# Minibinder design against an Actinomycetes NAD(P)H-dependent oxidoreductase

Target sequence: MASAGTPMYNFGVPAALKSWIDVLITDPRFDPRHTPVGRPLAGVPLGLVVACGGGYGPGTPRAGWDHATPYLQRIFADLFGADVTLIAAELTAADTDPAMAALRPQAERSRAAALALAEATGTGHATRVPV

Starting binder: NKFKKQQKKQIKEDKKLLKEFLKILAKKGVPVEFEDDDDDDGFGFHVKKSGNVLTIDFSNGFQTIKIFIYLRQ

In silico complex, binder last:
């Protein structure tokens, strides 16, 4: 469904993904009626791995513009109860976009933190993922 | 146009970075799926279930996102 006044860029999740979530709820492990208090993914590890050219975190020009990551966390963490780990590398365009050259130190810190978190997450998830 | 071309280039670079993160997870023994996806527009989404691992991936032109859900009892 088209939204008047929406910027050229899509800052959210695809409409088809939202529809797919409705289908997901029909799986017994995701159906709230099989877990009447909610949280069908309670205790389930979930990795949310993101790369973006710009930045949406505090101290970036578009702080708060990301609507995709908060929506996914709302659905999977808050509604479904999963243990969501966000691994995000932001400002990935800083090395190629001259307008972002001043942000290169921040981009490198973001990449380094994401790589460190991926290693820690891999260790944690390996002990929780059934064999 | 130039905006769409820049978005496609950024998406491909971001997919390479995400593949690097996936290799780290795989080395730690986390079941991940490596996709050889040559889709040049990058704006759709994909859902795949392999065993008890559910994978969702998409790009919205700004971000390239992969979600791994480890469904097990």
């Amino acid at each position: 469904m088209a939204s008047a006044g929406t910027p050229m860029y899509n800052f959210g999740v695809p409409a088809a993904l939202k529809s797919w979530i409705d289908v997901l709820i029909t799986d017994p492990r995701f159906d709230p009626r099989h877990t009447p208090v909610g949280r069908p993914l309670a205790g389930v590890p979930l990795g949310l791995v993101v790369a973006c050219g710009g930045g949406y975190g505090p101290g970036t020009p578009r702080a708060g513009w990301d609507h995709a990551t908060p929506y996914l966390q709302r659905i999977f963490a808050d509604l479904f109860g999963a243990d969501v780990t966000l691994i995000a590398a932001e400002l990935t365009a800083a090395d190629t976009d001259p307008a972002m050259a001043a942000l290169r130190p921040q981009a490198e810190r973001s990449r380094a933190a994401a790589l460190a978190l991926a290693e820690a997450t891999g260790t944690g998830h390996a002990t929780r993922v059934p064999v | 146009n130039k905006f769409k071309k820049q978005q496609k280039k950024q998406i491909k670079e971001d997919k390479k970075l995400l593949k690097e993160f996936l290799k780290i997870l795989a080395k730690k023994g986390v079941p991940v799926e490596f996709e050889d996806d040559d889709d040049d527009d990058g704006f759709g989404f994909h859902v795949k279930k392999s065993g008890n691992v559910l994978t969702i991936d998409f790009s919205n032109g700004f971000q390239t996102i992969k979600i791994f859900i480890y469904l097990r009892q």

All structures here were computed rather than measured, as was every judgment of whether an edit helped, hurt or preserved binding.

## The binder's helix and inner strands

Round 1, I24V, likely left the binder neither tighter nor looser than the baseline, the starting design, and was not kept. In the binder's helix, Ile24 had rested against the target's Leu115, Ala118 and Glu119. Valine, one carbon shorter, lost only Leu115, suggesting that this contact was dispensable.

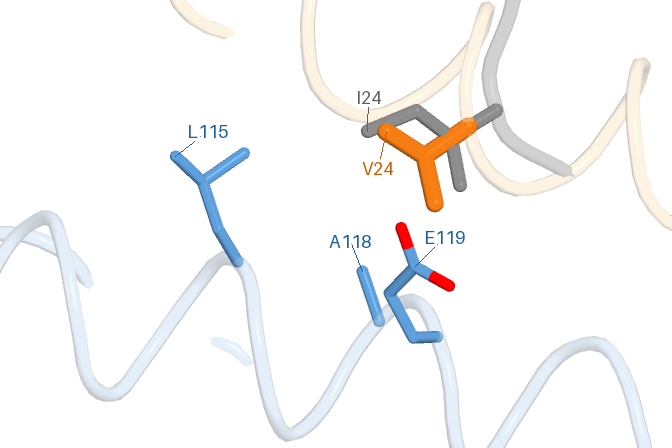
I24V beside the target's Leu115, Ala118 and Glu119, with the old side chain gray, the new one orange and target residues blue. The close-ups each come from a single predicted structure, whose polar contacts are dashed; the discussion ignores those that don't recur across predictions.

With L54F applied in round 2, contact with the target was expected to weaken, and the baseline stood. Leu54, on the binder's second strand, had lain against the target's Trp20. The variant could not be placed reliably, but a rigid, larger ring may have fitted poorly beside that tryptophan.

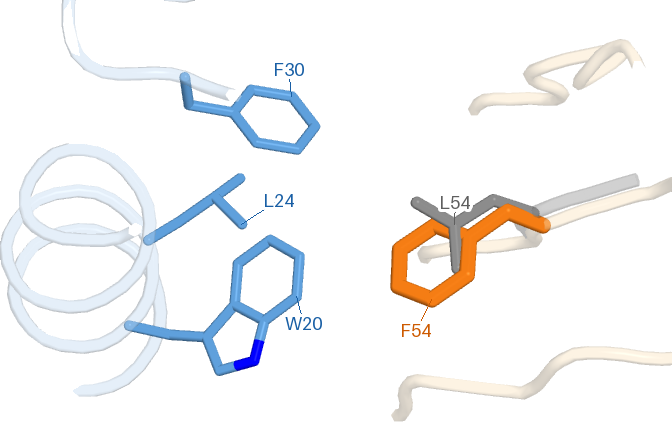
L54F with the target's Trp20, Leu24 and Phe30.

Predicted binding after round 3's L18F, E20L, F43D and F45N was far worse than the baseline's, with no dependable pose. In the binder's helix, Leu18 had covered the target's Val49, Val50 and Ala51, while Glu20 paired with its Arg111. On the first strand, binder Phe43 had grazed target Pro14, and binder Phe45 had met target Ala16, Leu17 and Trp20. Putting polar groups on that hydrophobic face was a plausible cause, though no edit was isolated.

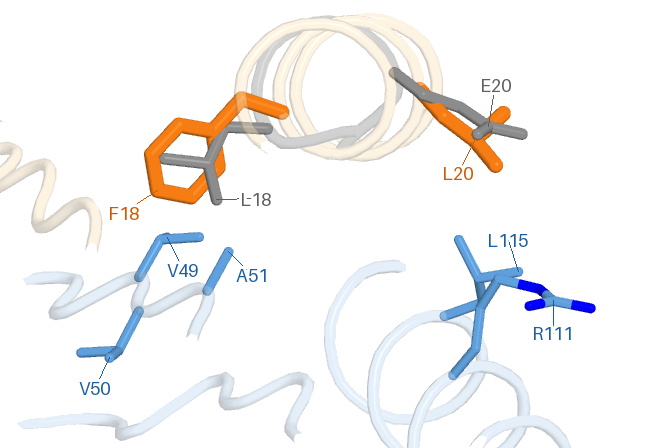
L18F and E20L near the target's Val49, Val50, Ala51, Arg111 and Leu115.

Modelled binding strength for round 4's L18A, L25M, F58Y and F68L seemed level with the baseline, which stayed. Binder Ala18 only brushed target Val49, and binder Met25 traded target Thr121 for Ala118 and Gly122. Binder Tyr58, on the second strand, kept target Pro14 and Leu17 but lost Val13 and Leu72. On the third strand, binder Leu68 gave up target Val49 yet retained its backbone hydrogen bond to Gly47. Binder Asp14 gained target Cys52, and the salt bridge to target Arg111 lapsed. These contacts appeared to have some slack, unless gains masked losses.

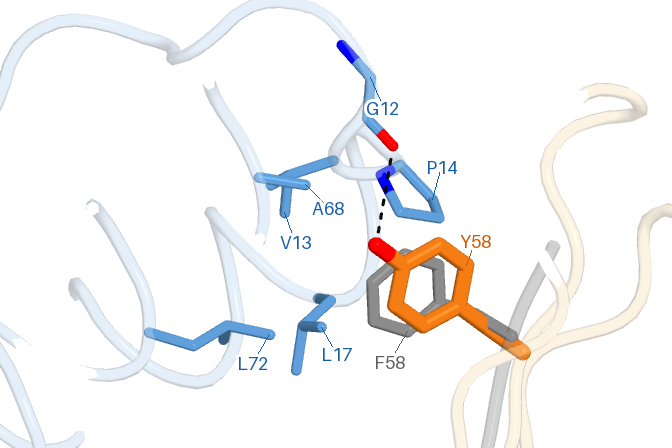
F58Y among the target's Val13, Pro14, Leu17 and Leu72.

No effect on affinity was expected from L25M alone in round 5, and it was set aside. The flexible methionine kept leucine's contact with target Thr121 and added Ala118, while binder Phe21 lost target Ile87. Either aliphatic side chain seemed to suit this spot.

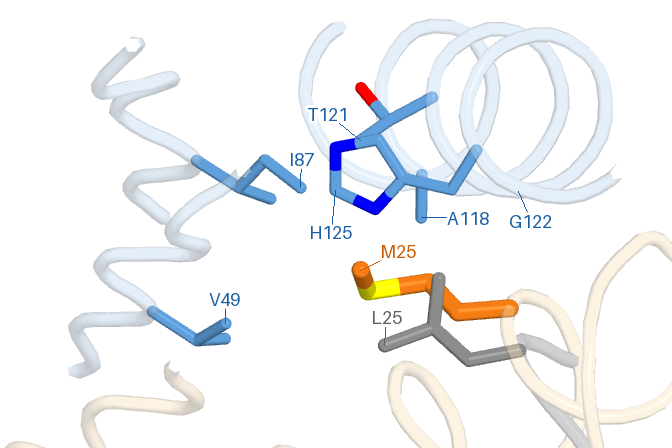
L25M near the target's Ile87, Ala118, Thr121 and Gly122.

## The binder's pairing strand, tail and helix

Introduced in round 6, F68N, I69M and R72K were a large predicted setback and were dropped. Binder Phe68 had hydrogen-bonded to target Gly47 through its backbone and touched Val49, binder Ile69 had met target Leu46 and Phe76, and Arg72 in the binder's tail had no steady partner. No trustworthy complex emerged. Asparagine favors strands less than phenylalanine, and methionine lacks isoleucine's branching, so the strand pairing may have suffered.

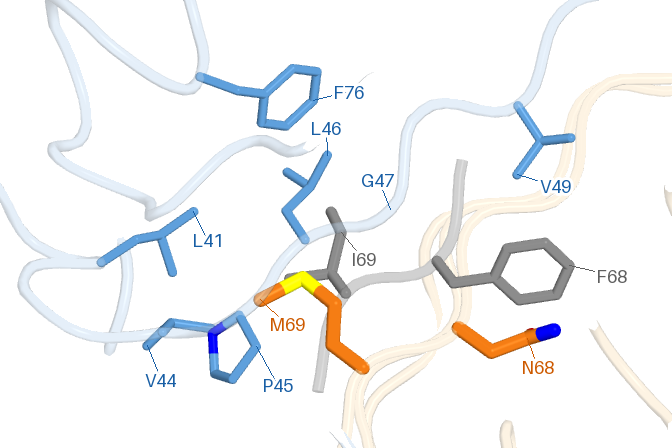
I69M and F68N laid onto the earlier design's pose, near the target's Leu46, Gly47, Val49 and Phe76.

Round 7's K4L, L18F, V30T and R72F likely made a looser binder than the baseline, which stood. Binder Lys4 and Arg72 had lacked stable contacts, while Val30, in the loop after the helix, had touched target Gly122, His125 and Ala126. The variant's position was uncertain. L18F had now appeared in two losing sets, hinting at crowding against target Val49 to Ala51 without proving it.

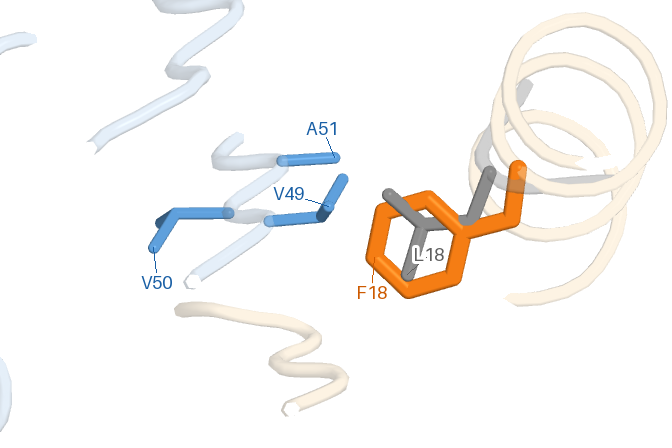
L18F facing the target's Val49, Val50 and Ala51.

When round 8 applied D14V, I24F, K28R and L54V, the interface was predicted to weaken sharply, and none was kept. Binder Asp14 had touched target Ala51 and hydrogen-bonded to Thr92, a bond valine's side chain cannot make. Binder Ile24 and Lys28 had both leaned on the target helix around Glu119, and binder Leu54 on target Trp20. Without a credible pose, the lost bond, added helix bulk and shorter strand residue all remained suspects.

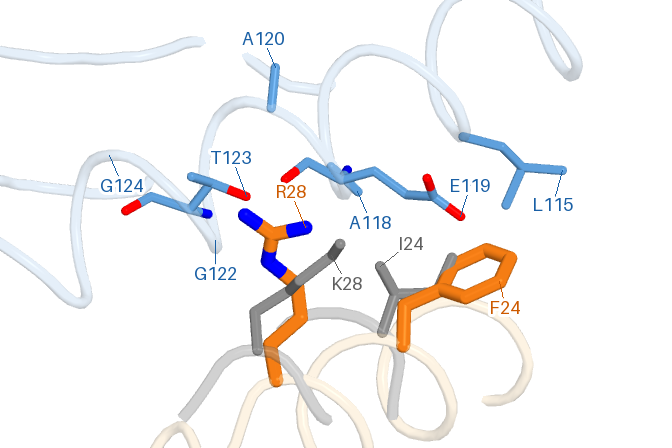
I24F and K28R laid onto the earlier design's pose, beside the target's Leu115, Ala118, Glu119 and Gly122.

Computed binding after R72W, in round 9, was worse than that of the baseline, which remained. Neither arginine nor tryptophan in the binder's tail held the target steadily. Binder Phe43 gained target Met8, while binder Val30 and Pro31 lost target Ala126 and Val129, respectively. These indirect shifts did not clearly explain the result.

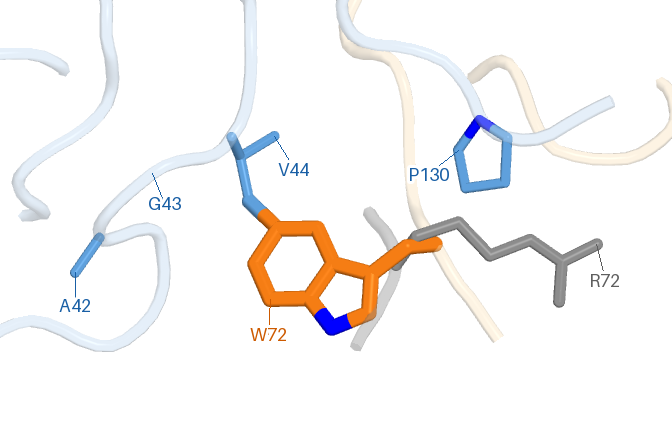
R72W with the target's Ala42, Gly43, Val44 and Pro130.

## Along the binder's helix

In round 10, predicted binding strength with Q10D, E20S, L25M and K66H seemed level with the baseline, so nothing was adopted. Binder Gln10 had touched target Gly53 and Ala93 and hydrogen-bonded to Thr92, all of which the shorter aspartate lost. Binder Ser20 gave up the salt bridge to target Arg111, and binder Met25 added target Ala118 and Gly122. Binder His66 preserved lysine's backbone bond to target Val49. Neither lost polar link appeared essential in this combination.

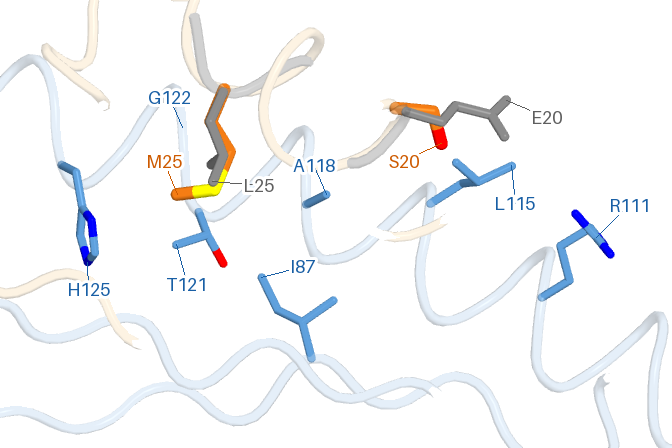
L25M and E20S near the target's Arg111, Ala118, Thr121 and Gly122.

The expected effect on affinity of round 11's Q10M, I24V and L54E was detrimental, and the baseline held. The modelled pose was unreliable. I24V had been neutral alone, and binder Gln10's bond to target Thr92 had been lost without evident harm in round 10. Suspicion therefore fell mostly on L54E, which put a charge where leucine had met the target's Trp20.

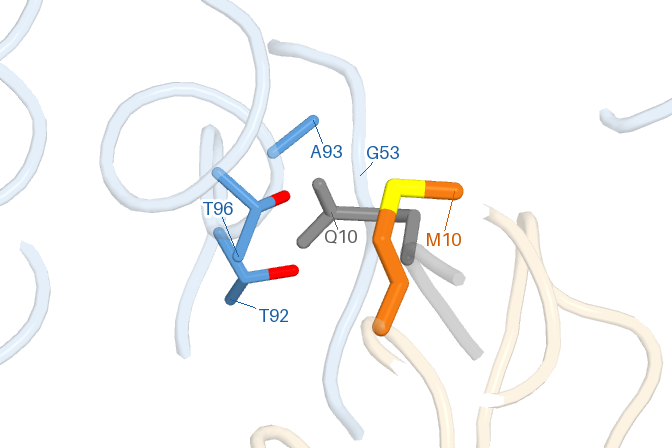
Q10M near the target's Gly53, Thr92, Ala93 and Thr96.

Introduced in round 12, L17F, G29A, I69L and R72Y were a severe predicted setback and were discarded. Binder Leu17 had lain along target Arg111, the binder's loop residue Gly29 had skimmed target Ala126, and binder Ile69 had met target Leu46 and Phe76. No convincing arrangement was found. A crowded helix, a stiffer loop or a reshaped strand side chain could each have contributed, as could another aromatic in the tail.

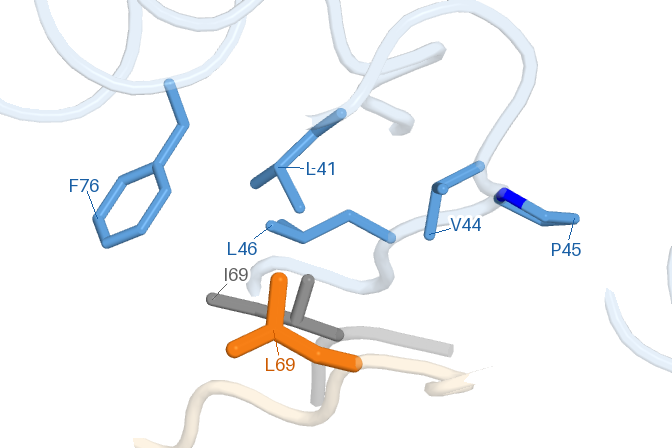
I69L near the target's Leu41, Val44, Leu46 and Phe76.

Round 13's K28H likely made a tighter binder, and it became the baseline. Near the end of the binder's helix, Lys28 had simply rested against target Glu119 and Gly122. Histidine kept Gly122 and hydrogen-bonded to Glu119, which also gained a salt bridge from binder Lys27. The compact ring probably allowed better polar pairing around this glutamate. Contacts with target Ala126 and Val129 disappeared, so their loss was unlikely to explain round 9 by itself.

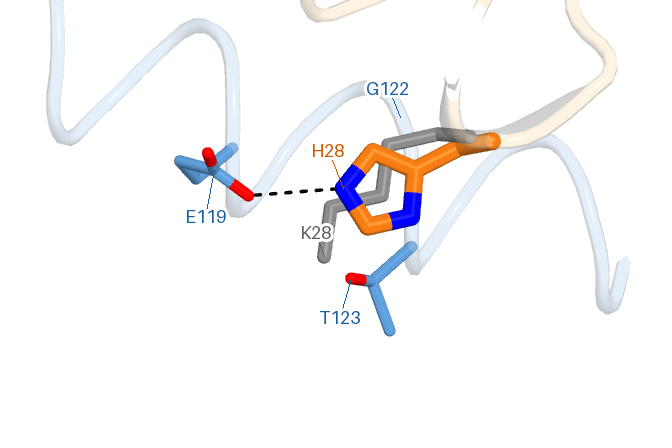
K28H beside the target's Glu119, Gly122 and Thr123.

## The binder's hairpin and the helix beside it

With F62M, I65W and K66Y applied in round 14, the interface was predicted to weaken relative to the K28H baseline, which stayed. In the binder's hairpin loop, Met62 kept phenylalanine's contacts with target Tyr9, Phe11 and Gly53 and added Tyr56. Binder Ile65 had met target Val50 and Leu72, and tryptophan also reached Leu48, Ala68, Thr69 and Leu86. Binder Tyr66 retained the backbone bond to target Val49. However, binder Ile56 lost target Leu17, and binder Gln63 lost target Tyr56. The bulky indole may have displaced its neighbors despite touching more of the target.

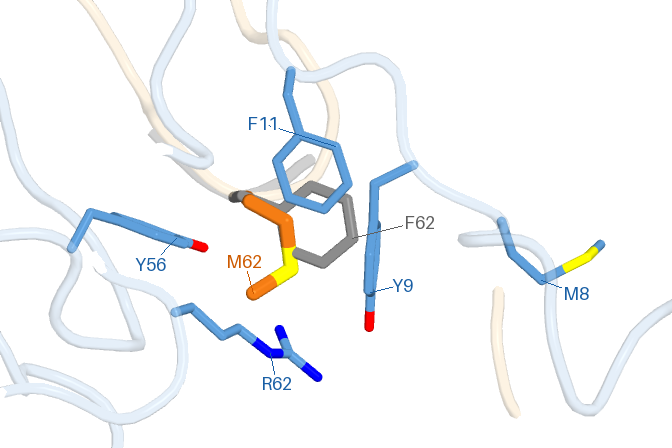
F62M near the target's Met8, Tyr9, Phe11 and Tyr56.

Predicted binding after round 15's E13K, I24V, I56V and F68L was better than the baseline's, and all were carried forward. In the binder's helix, Glu13 had no steady partner, whereas lysine formed a salt bridge with target Asp95 and a hydrogen bond to the backbone of Thr92. Binder Val24 kept target Ala118 and Glu119, and binder Val56 kept target Trp20 but lost Leu17. Binder Leu68 again shed target Val49 while preserving its backbone bond. Links to target Arg111, Tyr56 and Phe76 lapsed elsewhere. Reversing the charge near target Asp95 was the most plausible benefit, but it was never tested alone.

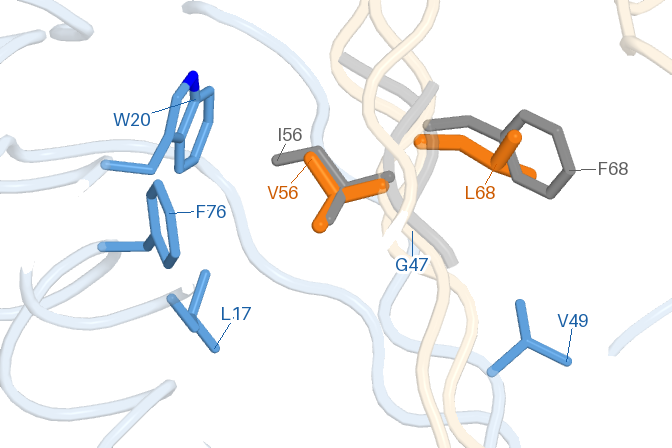
F68L and I56V near the target's Leu17, Trp20, Gly47 and Val49.

Modelled binding strength for round 16's L25F, V47I and I69Q seemed far lower than for the updated baseline, which was retained. Binder Leu25 had fitted against target Ala118 and Thr121, binder Val47 against target Trp20, and binder Ile69 against target Leu46. The pose was too uncertain to read. Extra bulk at the first two sites or a polar amide at the third could have disrupted the hydrophobic fit.

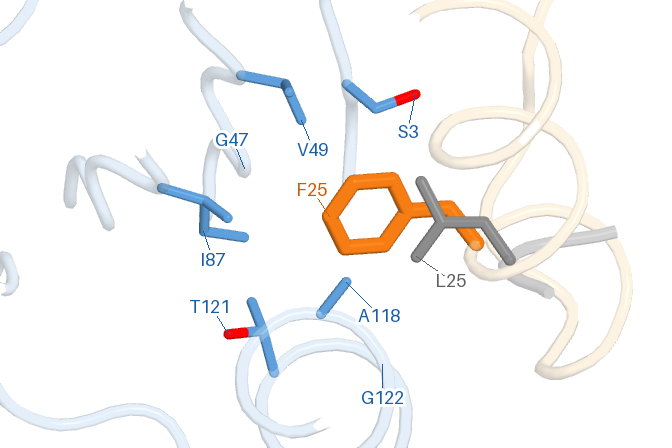
L25F near the target's Val49, Ile87, Ala118 and Thr121.

The expected effect on affinity of round 17's D14N, F58Y and Q63V was beneficial, and this variant became the baseline. Binder Asn14 kept aspartate's contact with target Ala51 and hydrogen bond to Thr92, without the charge. Binder Tyr58 retained target Pro14 and exchanged Val13, Leu17 and Leu72 for Ala16. Binder Val63, like glutamine, touched target Cys52. Elsewhere, the salt bridge to target Arg111 returned, binder Lys13 settled against target Thr92, binder Ile65 gained target Pro14, and binder Ile67 lost target Leu72. A neutral amide and a strand-favoring valine may have helped, but no edit could be credited separately.

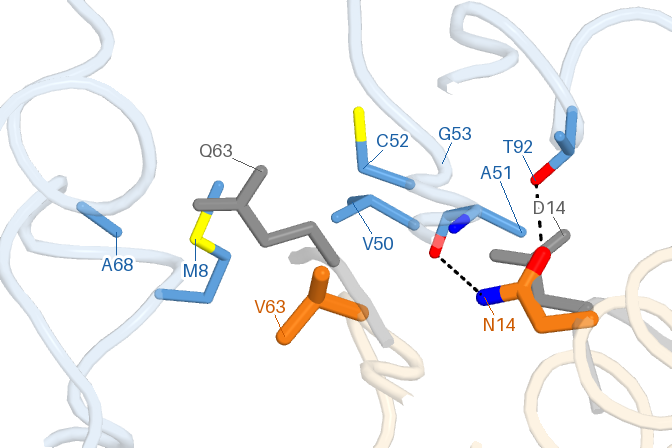
Q63V and D14N near the target's Ala51, Cys52, Gly53 and Thr92.

## The complete interface

The best design came from round 17 and combined E13K, D14N, I24V, K28H, I56V, F58Y, Q63V and F68L. It was predicted to bind far better than the start, with a confidently modelled interface.

Final binder: NKFKKQQKKQIKKNKKLLKEFLKVLAKHGVPVEFEDDDDDDGFGFHVKKSGNVLTVDYSNGFVTIKILIYLRQ

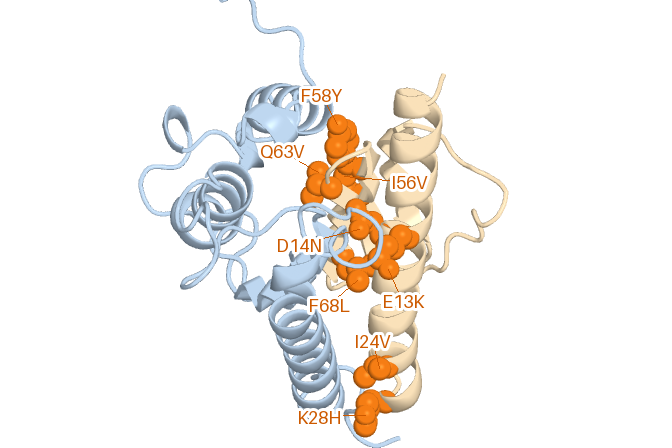
The whole final complex, with the target pale blue, the binder pale orange and side chains that differ from the start as orange spheres.

The predictions favored a strand pairing flanked by hydrophobic contacts. Binder positions 64, 66, 68 and 70 made backbone bonds to target Ala51, Val49, Gly47 and Pro45, and some side-chain variation was tolerated at 66 and 68. Between them, the binder's isoleucines at 65, 67 and 69 covered target Val50, Leu48 and Leu46. Binder Phe45, Val47, Val56 and Tyr58 supplied hydrophobic or aromatic surface for the target's Pro14 to Trp20 region.

In the binder's helix, Phe21, never edited, spanned target Val49, Ile87, Ala89, Ala114 and Leu115, with modest aliphatic residues favored around it at 17, 18, 24 and 25. The preferred polar partners were binder Lys13 for target Asp95, binder Asn14 for target Thr92, and binder His28 with Lys27 for target Glu119. Binder Gln10 and Glu20 seemed more negotiable.

The predictions argued against phenylalanine at binder position 54 and tryptophan at 72, each unfavorable alone. On the weaker evidence of combined edits, they also discouraged new aromatics at 17, 18, 24, 25 or 65, polar residues at 45 or 54, and any replacement of the binder's Ile69.